Antibody mutations at the surface of a DUF6471 protein

Our target is a DUF6471 domain-containing protein from Alphaproteobacteria: MPVDEKDWEEMVKNMLRAQMMLEGVSYAALADRLAELGIMDNELNLRNKVSRGRFTAVFFMQCMMALGADRLKMPASVEEAARKGGAQAIARAQGAEQ

Our starting binder is an antibody Fv: VH: QVQLQQSGPRLVRPSQTLSLTCAISGDSVTGNVVAWSWIRQSPSRGLEWLGRTLYVFYWRNDYAVSVKSRITVNPDTSRNQFTLQLNSVTPEDTALYYCARETFDLLAFEIWGQGTLVTVSS VL: QSALTQPASVSGSPGQSITISCTGTSSEVENLKAVSWYQQHPDKAPKVLLYEDSKRASGVSSRFSGSKSGNTASLTISGLQAEDQADYHCSSLAKNRTIVFGGGTKLTVL

The site centres on a target helix running through Asn14, Arg17, Ala18, Met21 and Leu22, with the loop at Gly24 and a stretch from Lys73 onward nearby. Antibody residues always carry VH or VL and are numbered sequentially along each chain; all other residues are the target's. Every structure and binding effect here is predicted, and none is measured. We compare each mutant with the incumbent, the best design so far.

We begin with VH V33N in CDR-H1, where the valine rests against Arg17, Ala18 and Met21. Predicted binding is about the same, so we keep the start. The asparagine still meets Arg17 and hydrogen-bonds to Asn14, which may offset the lost nonpolar contact.

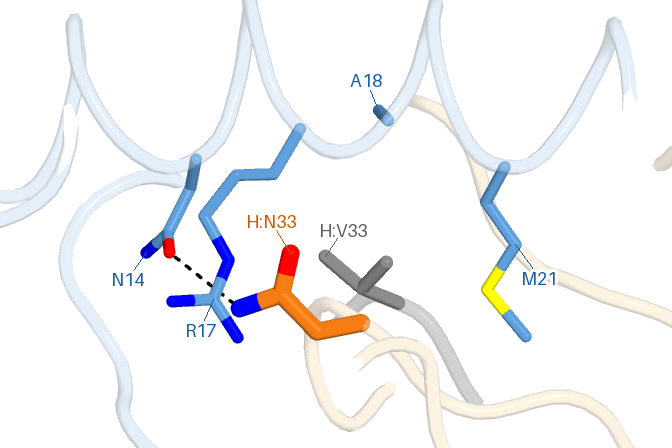
VH V33N beside target Asn14, Arg17, Ala18 and Met21, with the old side chain gray, the new one orange and the target blue. Only one of the repeated predictions is pictured each time, with dashes for its possible hydrogen bonds; the discussion ignores those that don't recur across predictions.

VL L93F replaces a CDR-L3 leucine lying against Gly24. This mutation is predicted to strengthen binding, and it joins the incumbent. The phenylalanine meets the same glycine, while VH Leu54 takes over from VH Val56 at Leu22. Glycine leaves the backbone exposed, and a flat ring may cover it better.

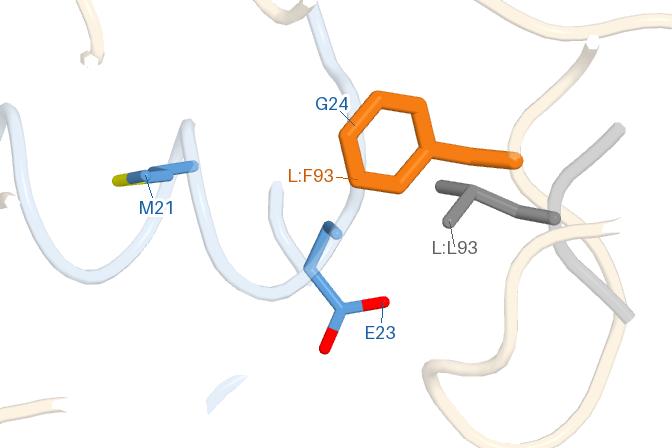
VL L93F with target Met21, Glu23 and Gly24.

VH S28M changes a serine that just grazes Gly86 and Ala89. Modelled binding hardly moves, and the serine stays. Methionine makes fuller contact with Ala89, apparently to little benefit.

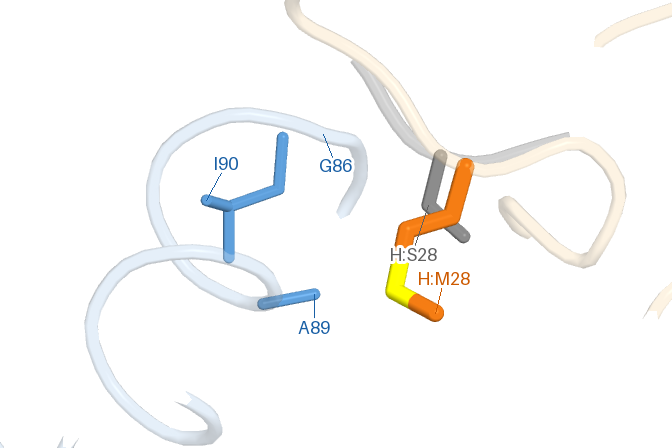
VH S28M with target Gly86, Ala89 and Ile90.

In CDR-H3, VH F104N removes a ring that contacts Arg17, Met20, Met21 and Tyr27. The mutant is predicted to bind about as well, and the incumbent stands. Asparagine keeps Met21 and hydrogen-bonds to Arg17, while VH Leu107 reaches Val25, perhaps making up for the ring.

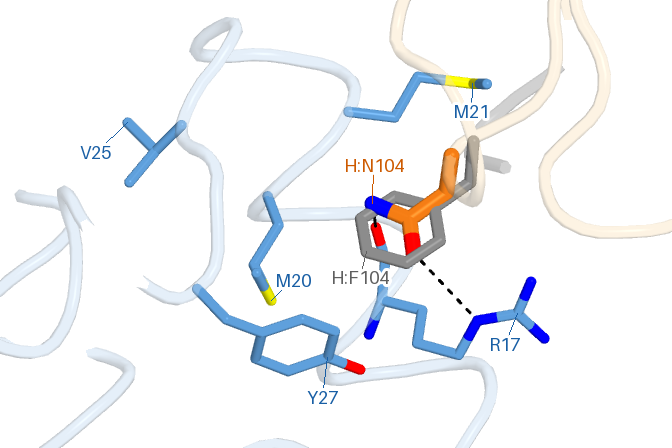
VH F104N with target Arg17, Met20, Met21, Val25 and Tyr27.

VH F104V swaps that same ring for a small branched group. Again predicted binding holds level, and we keep phenylalanine. Valine retains every partner but Tyr27, VH Leu107 meets Val25, and VL Glu52 forms a salt bridge with Arg47. An aromatic residue seems optional here.

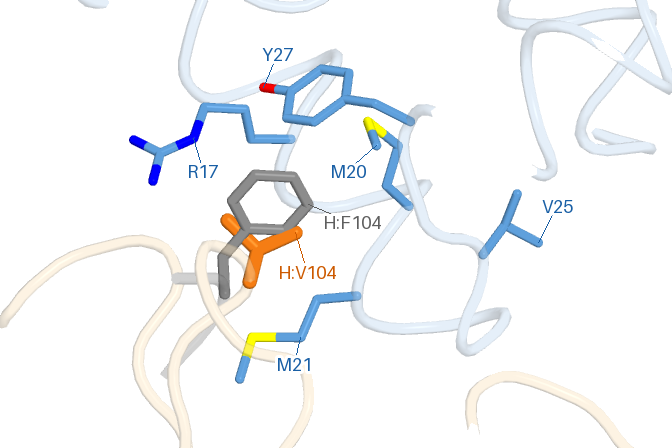
VH F104V with target Arg17, Met20, Met21, Val25 and Tyr27.

Over in CDR-H2, VH Y58Q replaces a tyrosine leaning on Lys73. No real change in binding is predicted, so the tyrosine remains. Glutamine also lies against Lys73, and is probably long enough to do the same job.

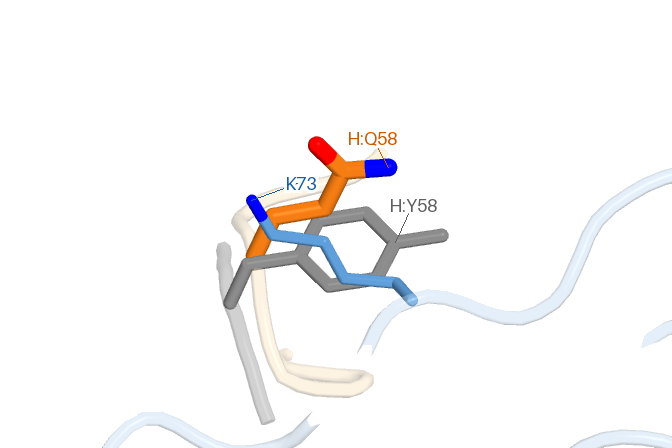
VH Y58Q with target Lys73.

In the same loop, VH R60I changes an arginine that sits on Leu22. This mutant is predicted to bind far more tightly and becomes the incumbent. Isoleucine keeps that contact, and VH Arg52 joins in. A compact nonpolar group plausibly suits leucine better than a flexible, charged one. CDR-H1 also resettles: VH Ser28 and VH Thr30 replace VH Asp27 at Gly86, and VH Asn32 loses its hydrogen bond to Glu80.

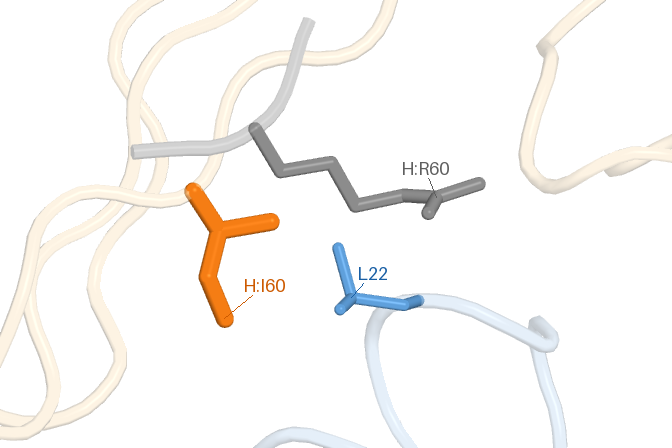
VH R60I with target Leu22.

Now take VH T30Y, V33F and F57H together. The threonine makes a backbone hydrogen bond with Gly86, the valine touches Asn14, Arg17, Ala18 and Met21, and the phenylalanine nestles among Met11, Met15, Lys73, Met74, Pro75 and Glu80. The combination is predicted to weaken binding, and we drop it. VH Tyr30 moves to Arg83, Ala87 and Ile90, and VH Phe33 keeps the valine's partners. VH His57 hydrogen-bonds to the Lys73 backbone but leaves the methionines. That loss could be costly, though we cannot single out one mutation.

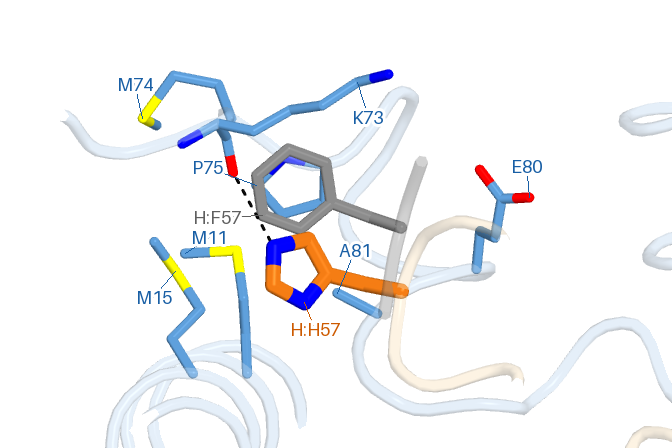
VH F57H with target Met11, Met15, Lys73, Met74 and Pro75.

Another mutant combines VH T30S, N32S and T103G. The original residues respectively bond to the Gly86 backbone, contact Asn14 and brush Met21. Computed binding is much the same, and none is carried forward. VH Ser30 loses the backbone bond, VH Ser32 gains one to Lys84, and VH Gly103 still skims Met21, so the changes may cancel.

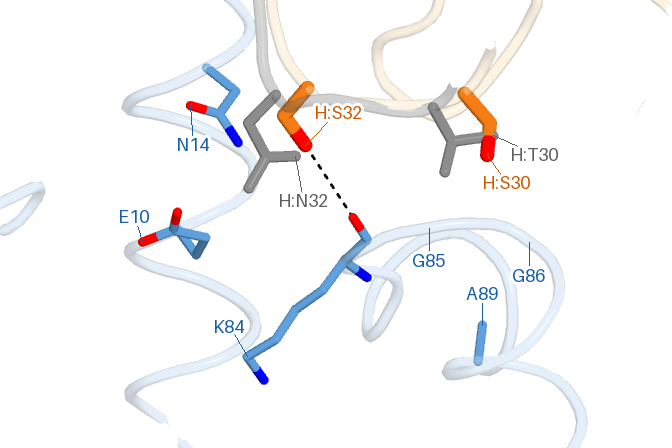
VH T30S and N32S with target Asn14, Lys84, Gly85 and Gly86.

VH V33W returns us to the valine facing Asn14, Arg17, Ala18 and Met21. The mutant is predicted to bind far more weakly and is set aside. Tryptophan loses Met21, the antibody shifts on the target, and the backbone bond to Gly86 goes. Since asparagine is tolerated here, bulk is the likely problem.

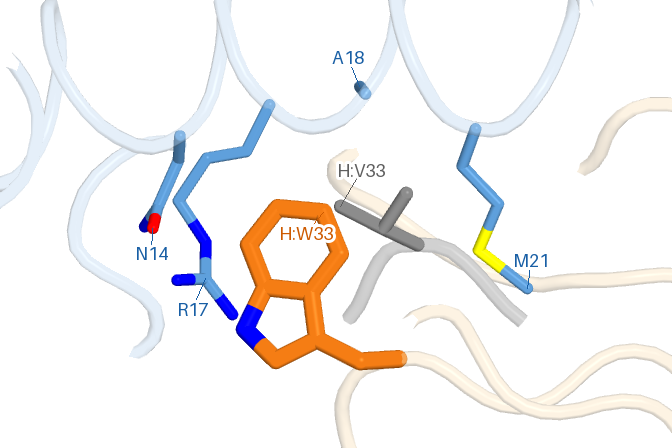
VH V33W with target Asn14, Arg17, Ala18 and Met21.

VH T30L alters only the threonine bonded to Gly86. It is predicted to leave binding essentially unchanged, and the incumbent holds. Leucine merely brushes Gly85, Gly86 and Ile90, while CDR-H2 contacts reshuffle. That backbone bond therefore looks dispensable.

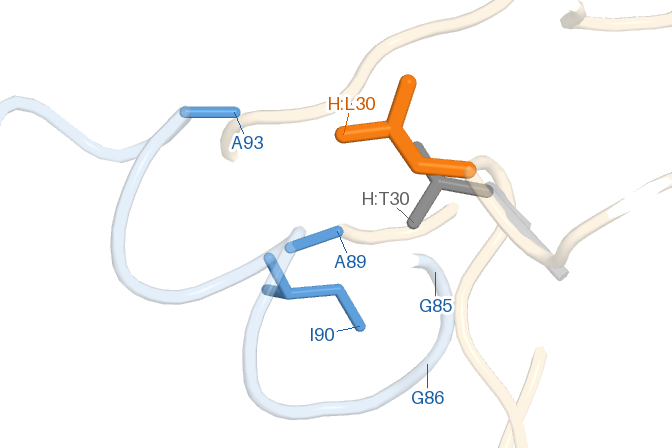
VH T30L with target Gly85, Gly86 and Ile90.

VH Y55F takes the hydroxyl off a CDR-H2 tyrosine resting on Arg83. The prediction is for similar binding, so we keep tyrosine. The ring stays on Arg83, which gains a hydrogen bond to the VH Phe57 backbone. The hydroxyl seems to add little.

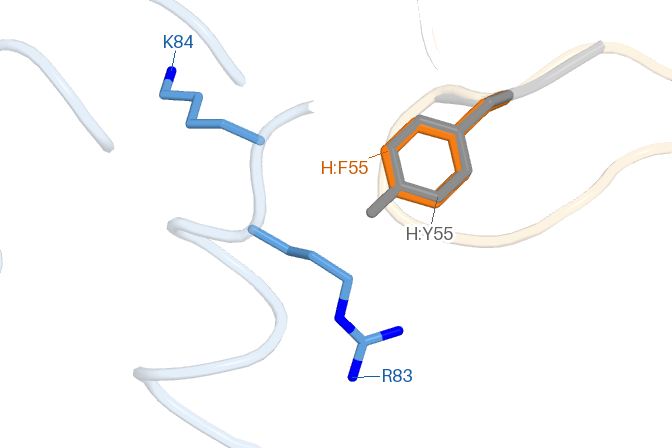
VH Y55F with target Arg83 and Lys84.

VH A35Y replaces a CDR-H1 alanine in faint contact with Met21. It is predicted to weaken binding greatly, and alanine stays. Tyrosine lies against Met21 and Leu22 and hydrogen-bonds to both backbones, but VH Val33 loses Ala18, VH Arg52 loses Leu22, and the Gly86 bond breaks. The large ring probably crowds its neighbours, so new hydrogen bonds need not mean a better fit.

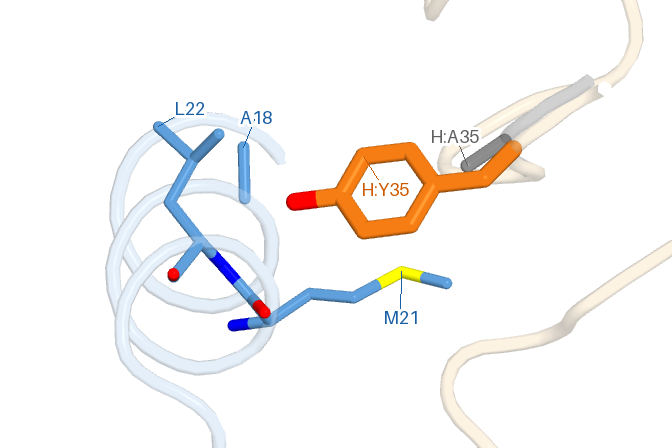
VH A35Y with target Ala18, Met21 and Leu22.

VH E102D shortens a CDR-H3 glutamate that touches Met21. Predicted affinity is about level, leaving the incumbent in place. Aspartate still reaches Met21, suggesting that either length serves.

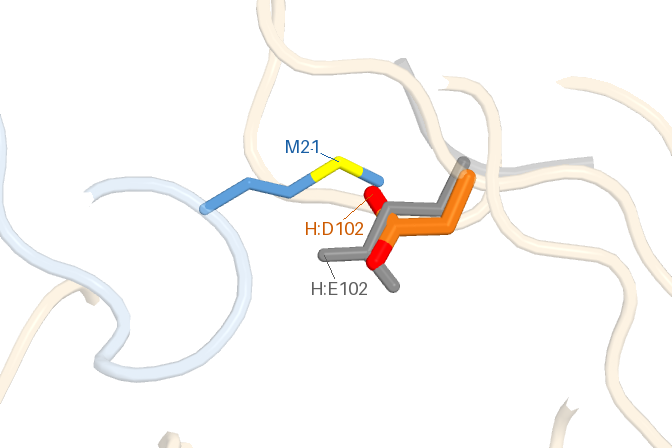
VH E102D with target Met21.

With VH Y58G we revisit the tyrosine on Lys73. This mutant is predicted to bind more weakly, and we pass it over. Glycine makes no lasting contact, and the antibody changes position. Given the glutamine result, the loop may need a side chain that reaches Lys73, or glycine may make it too flexible.

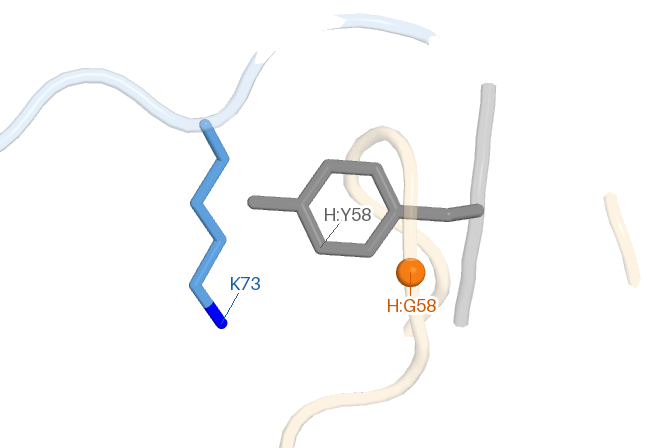
VH Y58G with target Lys73.

Now consider VH N32D and V33N with VL R97K. The asparagine contacts Asn14, the valine spans the helix from Asn14 to Met21, and the CDR-L3 arginine meets Leu22. Together they are predicted to strengthen binding, and all three enter the incumbent. VH Asp32 hydrogen-bonds to Asn14 and forms a salt bridge with Lys84, despite the like charge of Glu10 nearby. VH Asn33 only skims the helix, VL Lys97 contacts Leu22 and Glu23, and VH Leu107 reaches Val25. The salt bridge is a plausible contributor, but only VH V33N has been tried alone, with little effect in an earlier background.

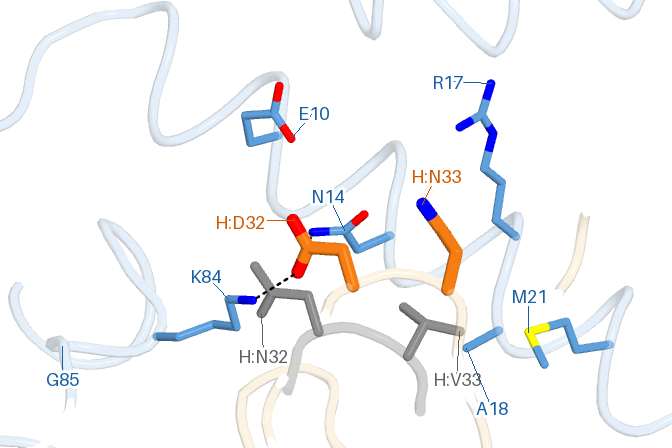
VH N32D and V33N with target Glu10, Asn14, Arg17, Met21 and Lys84.

The best design overall thus carries VH N32D, V33N and R60I with VL L93F and R97K. Its interface is modelled with confidence, and it is predicted to bind far more tightly than the start: VH: QVQLQQSGPRLVRPSQTLSLTCAISGDSVTGDNVAWSWIRQSPSRGLEWLGRTLYVFYWINDYAVSVKSRITVNPDTSRNQFTLQLNSVTPEDTALYYCARETFDLLAFEIWGQGTLVTVSS VL: QSALTQPASVSGSPGQSITISCTGTSSEVENLKAVSWYQQHPDKAPKVLLYEDSKRASGVSSRFSGSKSGNTASLTISGLQAEDQADYHCSSFAKNKTIVFGGGTKLTVL

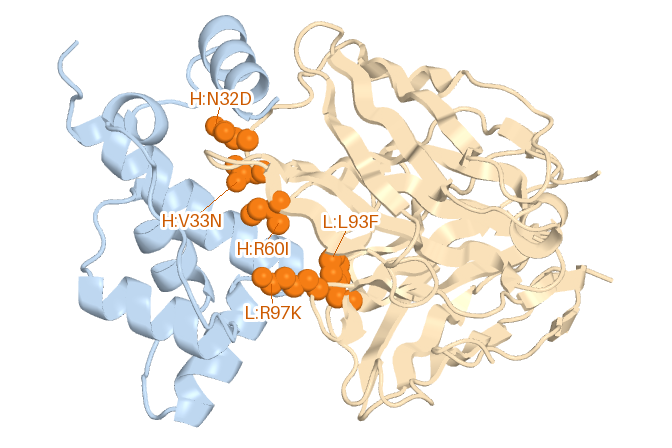
The final complex, with the target pale blue, the binder pale orange and side chains that differ from the start as orange spheres.

So what does this target want? The predictions favor nonpolar cover around Leu22 and Gly24, from isoleucine at VH 60 and an aromatic ring at VL 93. They favor a side chain at VH 58 long enough to reach Lys73. On the less certain evidence of combined mutations, they also favor phenylalanine at VH 57 among the methionines, aspartate at VH 32 beside Lys84, and lysine at VL 97 by Glu23. VH 104 covers Arg17 and Met21 but accepts aromatic, aliphatic or polar groups. What they disfavor is glycine at VH 58 and, above all, large rings at VH 33 and VH 35, where small side chains appear to leave room for the target's helix.